Nanobody mutations against a Xylariales RNase III domain-containing protein

The target was an RNase III domain-containing protein from Xylariales, possibly a single domain of it.

Target sequence: MIQNPISPPPELPMMDKATKLEAAQQAIGYRFNDPHLLWEALQASGSGVDSIDGRTVAEGNKQLALVGDKVLALHLALIGREQGERVEQINDRISARSRNARLQEICDGSGLTACIQNNPSQGGVVQPRTKTAAVEAVVAAAHCDGGMQAAETVMRNLGIV

Starting nanobody (VHH): EVQLLESGGGLVQAGDSLRLSCAASGRTDSIWAMGWFRQAPGKEREFVAAIQRFGGLTYYADSVKGRFTISRDNAKNTVYLQMNSLKPEDTAIYYCAARKVFNFLSLYSTDGVDYWGQGTQVTVSS

The site comprised helices and adjoining loops around target residues M15 to G29, I106 to G111 and N157 to G159. The 126-residue binder met it with W32 in CDR1, F54, L57 and Y59 in CDR2, and F102, F104 and L105 in CDR3. Numbering ran sequentially along each chain, without an antibody scheme. All structures and binding effects were computed estimates, and none was tested by experiment. Each step mutated the incumbent, the best design up to that point.

1. D111W, in CDR3, was worth a look because it impaired predicted binding. Binder D111 had no steady contact with the target, yet the tryptophan variant could not be placed reliably. The contacts did not explain the loss, and the starting design stayed.

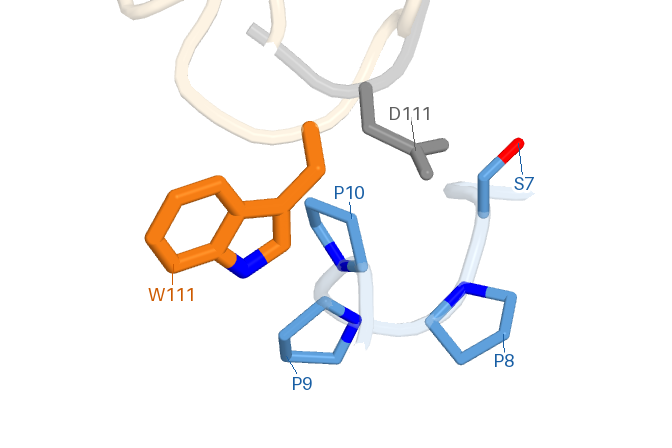
D111W beside target S7 to P10, with the old side chain gray, the new one orange and target residues blue. Dashes in these pictures mark polar contacts in a single prediction; only those that persist from model to model count as bonds in the text.

2. Following F54N/L57F/V101R/N103Y, the modeled complex was far less stable. In CDR2, F54 had rested on target G159, and L57 on target G29 and N157. In CDR3, V101 had grazed target D108 and G109, while N103 had no regular partner. The variant had no dependable pose. Disturbing the hydrophobic CDR2 contacts was a plausible cause, though no mutation was isolated.

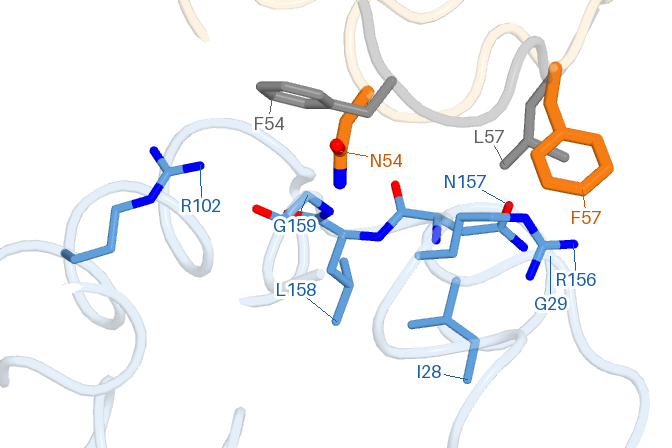
L57F and F54N laid onto the earlier pose, near target G29, N157 and G159.

3. Variant F104H/D111L gave a large predicted affinity loss. Binder F104 had lain against target Q26, whereas D111 had no lasting contact, and the variant's placement was uncertain. A smaller, more polar histidine ring may have covered the glutamine poorly, but its effect could not be separated from that of D111L.

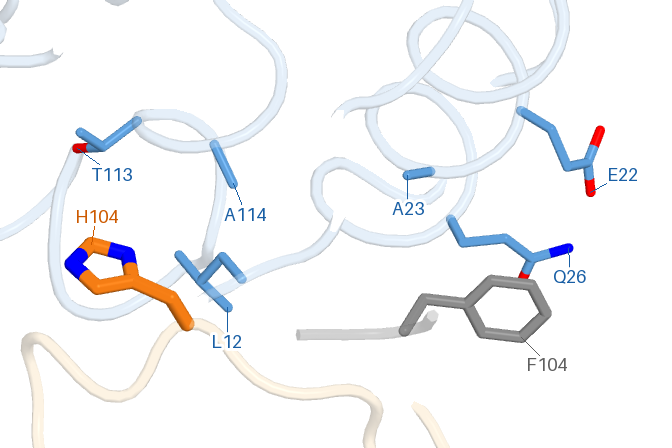
F104H laid onto the earlier pose, near target E22, A23 and Q26.

4. Predicted binding after W32N/Q52Y/F102Y/N103W was weaker. Binder W32 had covered target I106, G109 and S110 and hydrogen-bonded to the G109 backbone. Binder F102 had packed on target S110 and paired its backbone with those of G109 and G111. The variant adopted a different pose, with N32 against target D108 and G109, and Y102 against D108. Binder position 52 moved from the edge of target Q26, A27 and N157 onto G109, S110 and G111, while W103 found no steady partner. The new packing apparently did not make up for the lost hydrogen bonds and tryptophan surface.

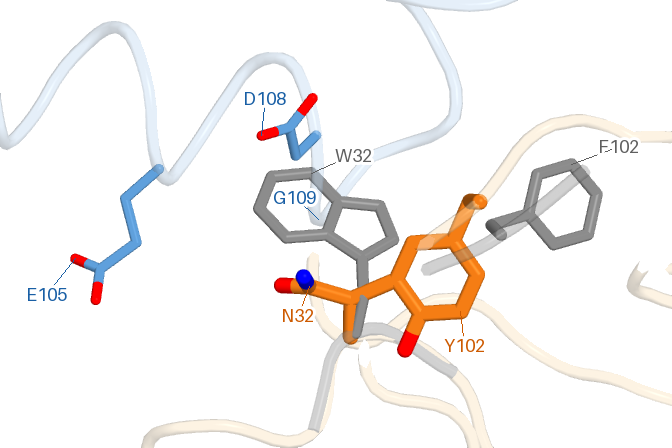
W32N and F102Y near target E105, D108 and G109, with the old binder laid onto the new pose.

5. L57H merited a look because it greatly impaired predicted binding. The binder's leucine had fitted against target G29 and N157, and this mutation alone left the pose unresolved. That patch seemed to suit an aliphatic side chain better than a flat, polar ring.

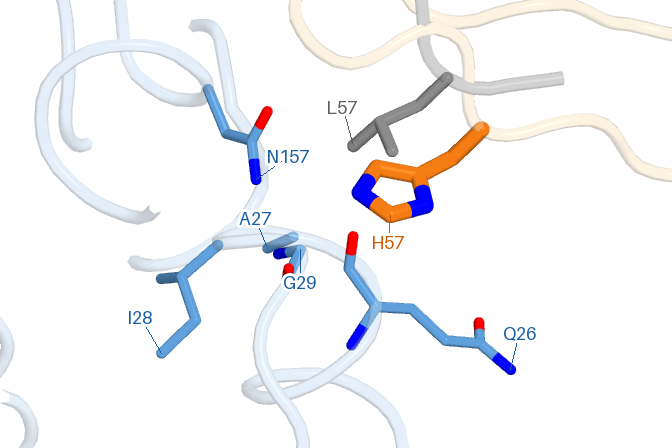
L57H near target Q26, G29 and N157.

6. Following W32L/F54S/Y59H/F102H, the complex was predicted to be far less stable. These binder aromatics had spanned the site, with W32 and F102 around target G109, F54 on target G159, and Y59 hydrogen-bonded to the target Q26 backbone. No reliable pose remained. Shrinking them all probably removed too much buried surface, though their individual shares were unknown.

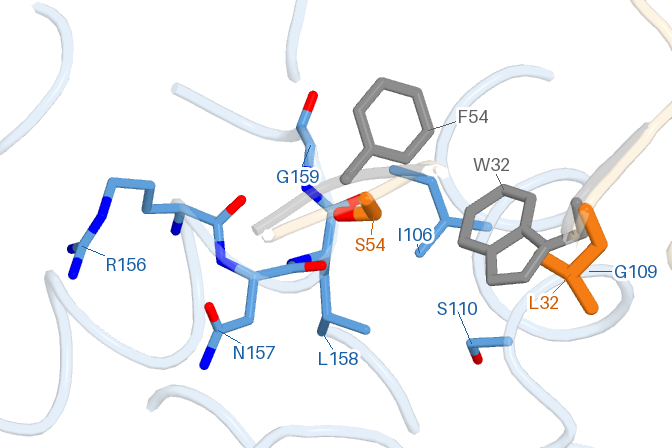
W32L and F54S laid onto the earlier pose, near target I106, G109, S110 and G159.

7. Variant S106L gave a predicted affinity gain. The CDR3 serine had made no steady contact, whereas leucine just reached target P10. Neighboring L105 lost its packing on target A23. A nonpolar side chain plausibly suited this proline-rich loop, although the new contact was slight. S106L was carried forward in the new incumbent.

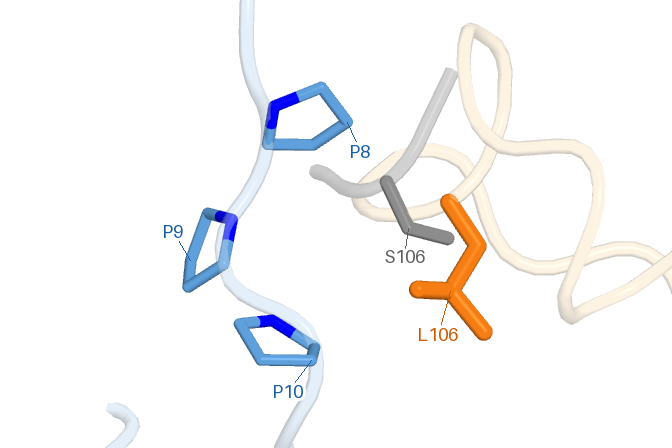
S106L beside target P8, P9 and P10.

8. Modeled binding after F102V/F104G was far weaker. Binder F102 had been hydrogen-bonded to target G109 and G111, and F104 had covered target Q26, but the variant could not be positioned with confidence. Valine retains the backbone groups needed for those bonds, so the rings may have helped hold CDR3 in place. Glycine may also have loosened the loop.

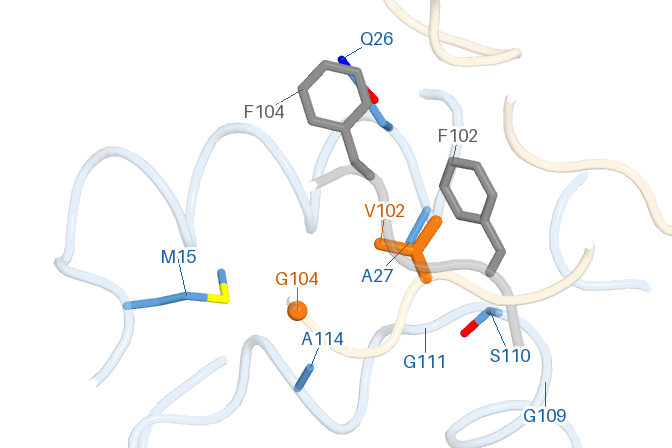
F102V and F104G near target Q26, G109, S110 and G111.

9. D111G was of interest because it impaired predicted binding. Neither aspartate nor glycine at this binder position touched the target consistently, so the contacts offered no explanation. The S106L design remained the incumbent.

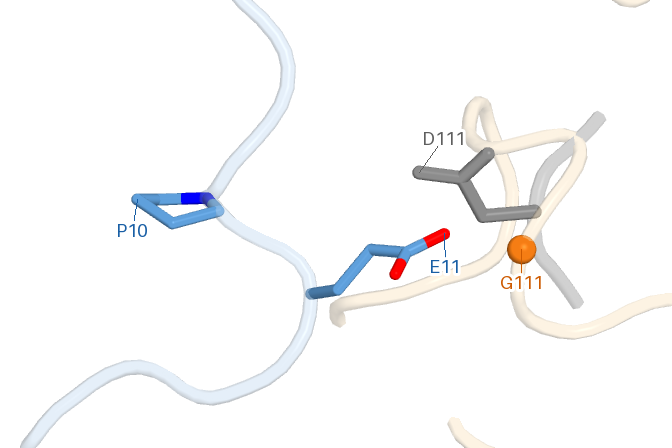
D111G near target P10 and E11.

10. Following Q52R/G112N, the modeled complex was more stable. In CDR2, Q52 had only brushed target Q26, A27 and N157, whereas R52 hydrogen-bonded to their backbones. Arginine's long reach and donor-rich tip suit backbone carbonyls, making it the likelier contributor, although it was not tried alone. Binder position 112 had no steady contact before or after. As the pose shifted, binder W32 gained target L158 and L105 regained target A23, while L57 left target G29 and Y59 lost its bond to target Q26. Both mutations joined the incumbent.

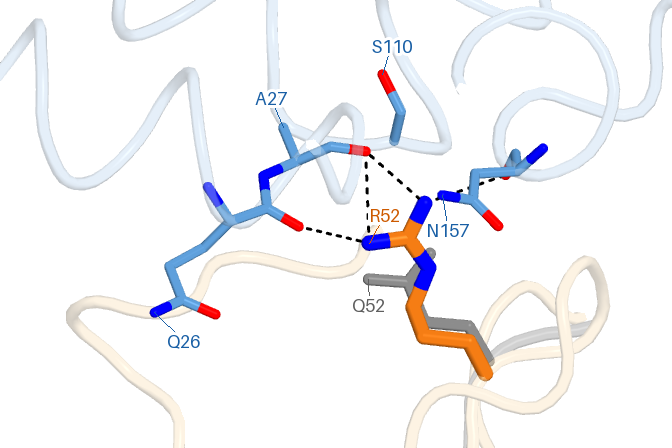
Q52R with target Q26, A27, S110 and N157.

11. Variant F104N showed a large loss of predicted affinity. Asparagine still lay against target Q26, but binder F102 lost its backbone bond to target G111, and L105 came off target A23. Together with the histidine and glycine variants, this suggested that a large nonpolar ring at 104 supported the neighboring CDR3 contacts.

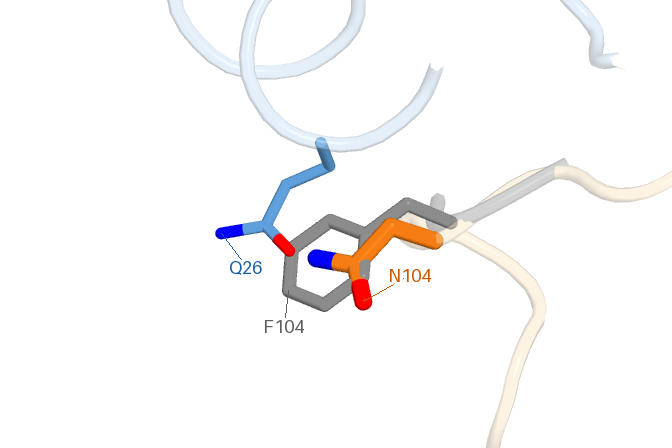
F104N beside target Q26.

12. Predicted binding after R99W/N103Y/S109G/D111G was stronger. Binder N103 had lacked a steady partner, but Y103 packed against target P9, L12, G111 and A114, bridging the proline-rich loop and the region beside binder F102. Binder positions 99 and 109 remained without steady contacts, the new glycine at 111 grazed target E11, and L105 lost target A23. An aromatic ring against proline and leucine was a reasonable explanation, but the step did not isolate it. All four mutations entered the incumbent, including D111G, which had been unfavorable alone.

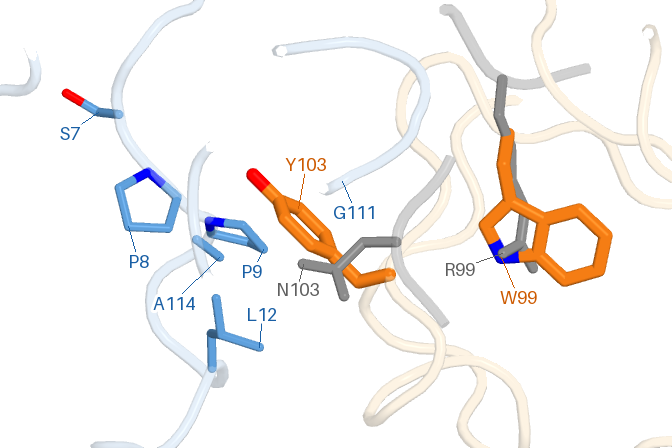
N103Y and R99W with target P9, L12, G111 and A114.

13. F54Q/F102Q/L106E/N112M deserved a look because it severely impaired predicted binding. In the incumbent, F54 lay on target L158 and G159, F102 was backbone-bonded to target G109 and G111, L106 now packed on target P9 and L12, and N112 skimmed P9. The variant had no trustworthy pose. Placing polar or charged groups at previously hydrophobic contacts probably cost more in shed water than it returned.

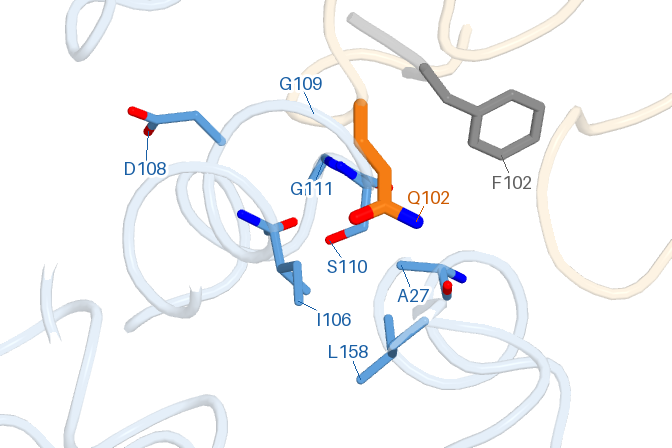
F102Q laid onto the earlier pose, near target I106, G109, S110 and G111.

14. Following Y59K, the computed complex was far less stable. Binder Y59 by now touched target Q26 only lightly, and lysine made no steady contact. So small a change in contacts did not explain the size of the loss.

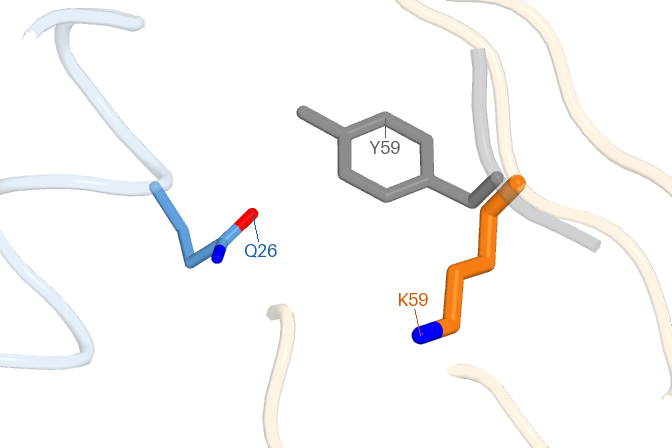
Y59K near target Q26.

15. Variant G55F brought a large predicted affinity loss. The CDR2 glycine had just touched target R156 and N157. Phenylalanine packed on R156, but binder W32 lost target L158. The added bulk, or the loss of glycine's backbone freedom, may have unsettled the surrounding fit.

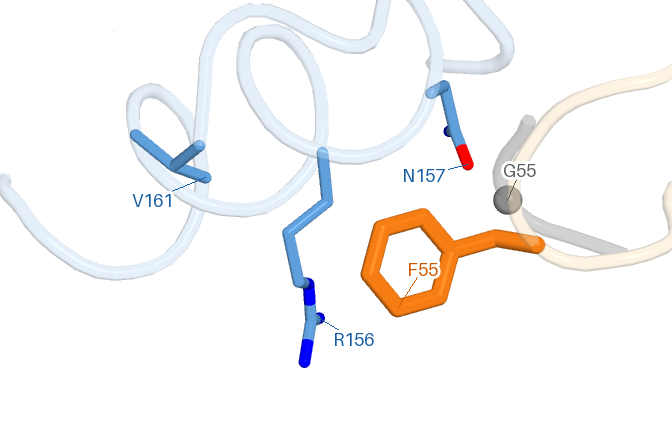
G55F near target R156, N157 and V161.

16. Expected binding after K100M was about the same. Lysine and methionine at this CDR3 position both made only glancing contact with target G109, suggesting that the charge mattered little. The incumbent kept K100.

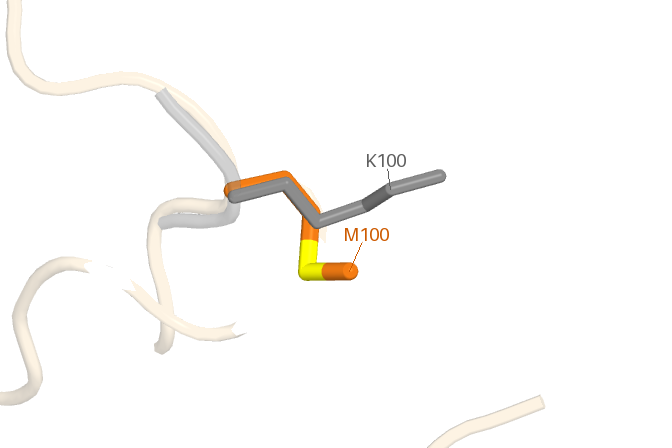
K100M, with no target residue close enough to be drawn.

17. F54H/L57R/V101Q/G111Y was worth noting because it greatly impaired modeled binding. Binder H54 kept the packing on target L158 and G159, but R57 gave up leucine's contact with target N157 and merely grazed Q26 and G29. Binder Q101 settled on target D108, which valine had only brushed, and Y111 lost glycine's light touch on target E11. Replacing L57 was a likely contributor, given step 5, although the other mutations could also have mattered.

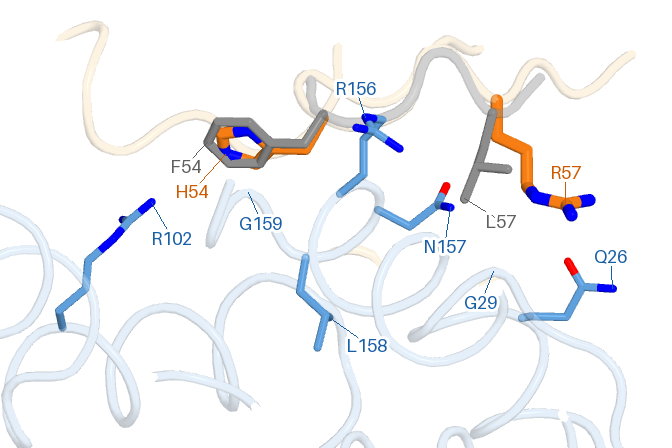
F54H and L57R near target Q26, G29, N157, L158 and G159.

18. Following Y103Q/L106I, the modeled complex was about equally stable. Both binder positions kept target L12 and lost P9, and position 103 also lost target G111 and A114. Binder L105 regained target A23, which may have compensated. The tie cautioned against crediting step 12 to the tyrosine ring alone. The incumbent was unchanged.

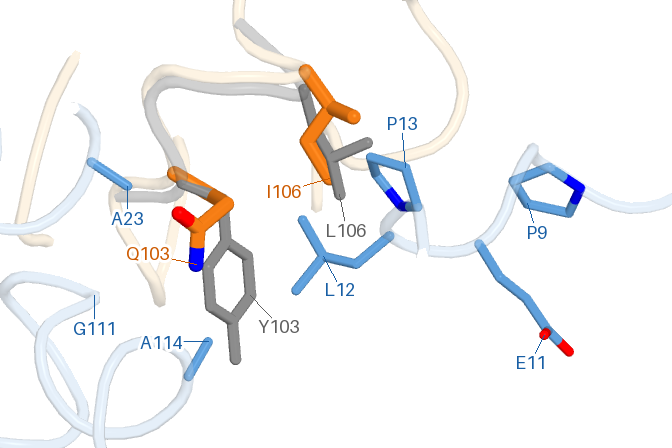
Y103Q and L106I near target P9, L12, A23, G111 and A114.

The best design overall came from step 12 and carried Q52R/R99W/N103Y/S106L/S109G/D111G/G112N. Its predicted binding was far better than that of the starting design, and its interface was modeled with confidence.

Final sequence: EVQLLESGGGLVQAGDSLRLSCAASGRTDSIWAMGWFRQAPGKEREFVAAIRRFGGLTYYADSVKGRFTISRDNAKNTVYLQMNSLKPEDTAIYYCAAWKVFYFLLLYGTGNVDYWGQGTQVTVSS

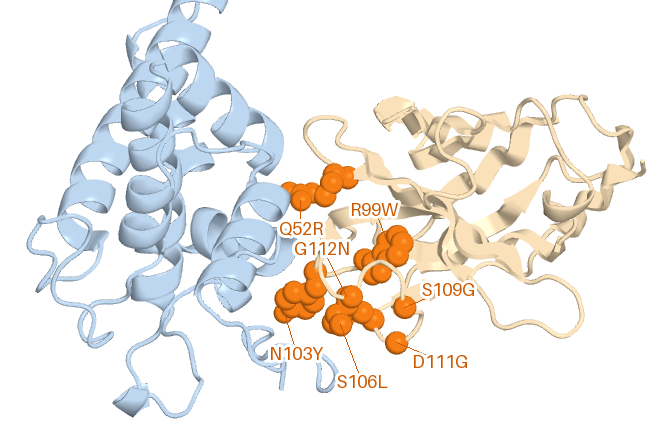
The whole final complex, with the target pale blue, the binder pale orange and side chains that differ from the start as orange spheres.

The predictions favored a largely hydrophobic binder face combined with hydrogen bonds to the target's backbone. In CDR1, the large aromatic W32 covered target I106, G109, S110 and L158. In CDR2, the models favored a long hydrogen-bond donor, R52, at the backbone of target Q26 and A27, an aromatic F54 on target L158 and G159, and an aliphatic L57 on target N157.

In CDR3, they favored F102 backbone-paired with target G109 and G111, a nonpolar ring at 104 over target Q26, and L105 on target M15 and T19. Binder positions 103 and 106 extended the interface to target P9 and L12, where tyrosine with leucine did about as well as glutamine with isoleucine, which reached only L12. Single mutations supported L57, F104 and L106 directly, while the case for W32, R52, F54, F102 and Y103 rested on combined changes.

The predictions disfavored smaller or more polar replacements at the central hydrophobic positions, a bulky ring at binder G55 and lysine at Y59. Positions with little or no contact were not automatically free to vary, since binder K100 tolerated methionine but both single mutations of D111 weakened predicted binding.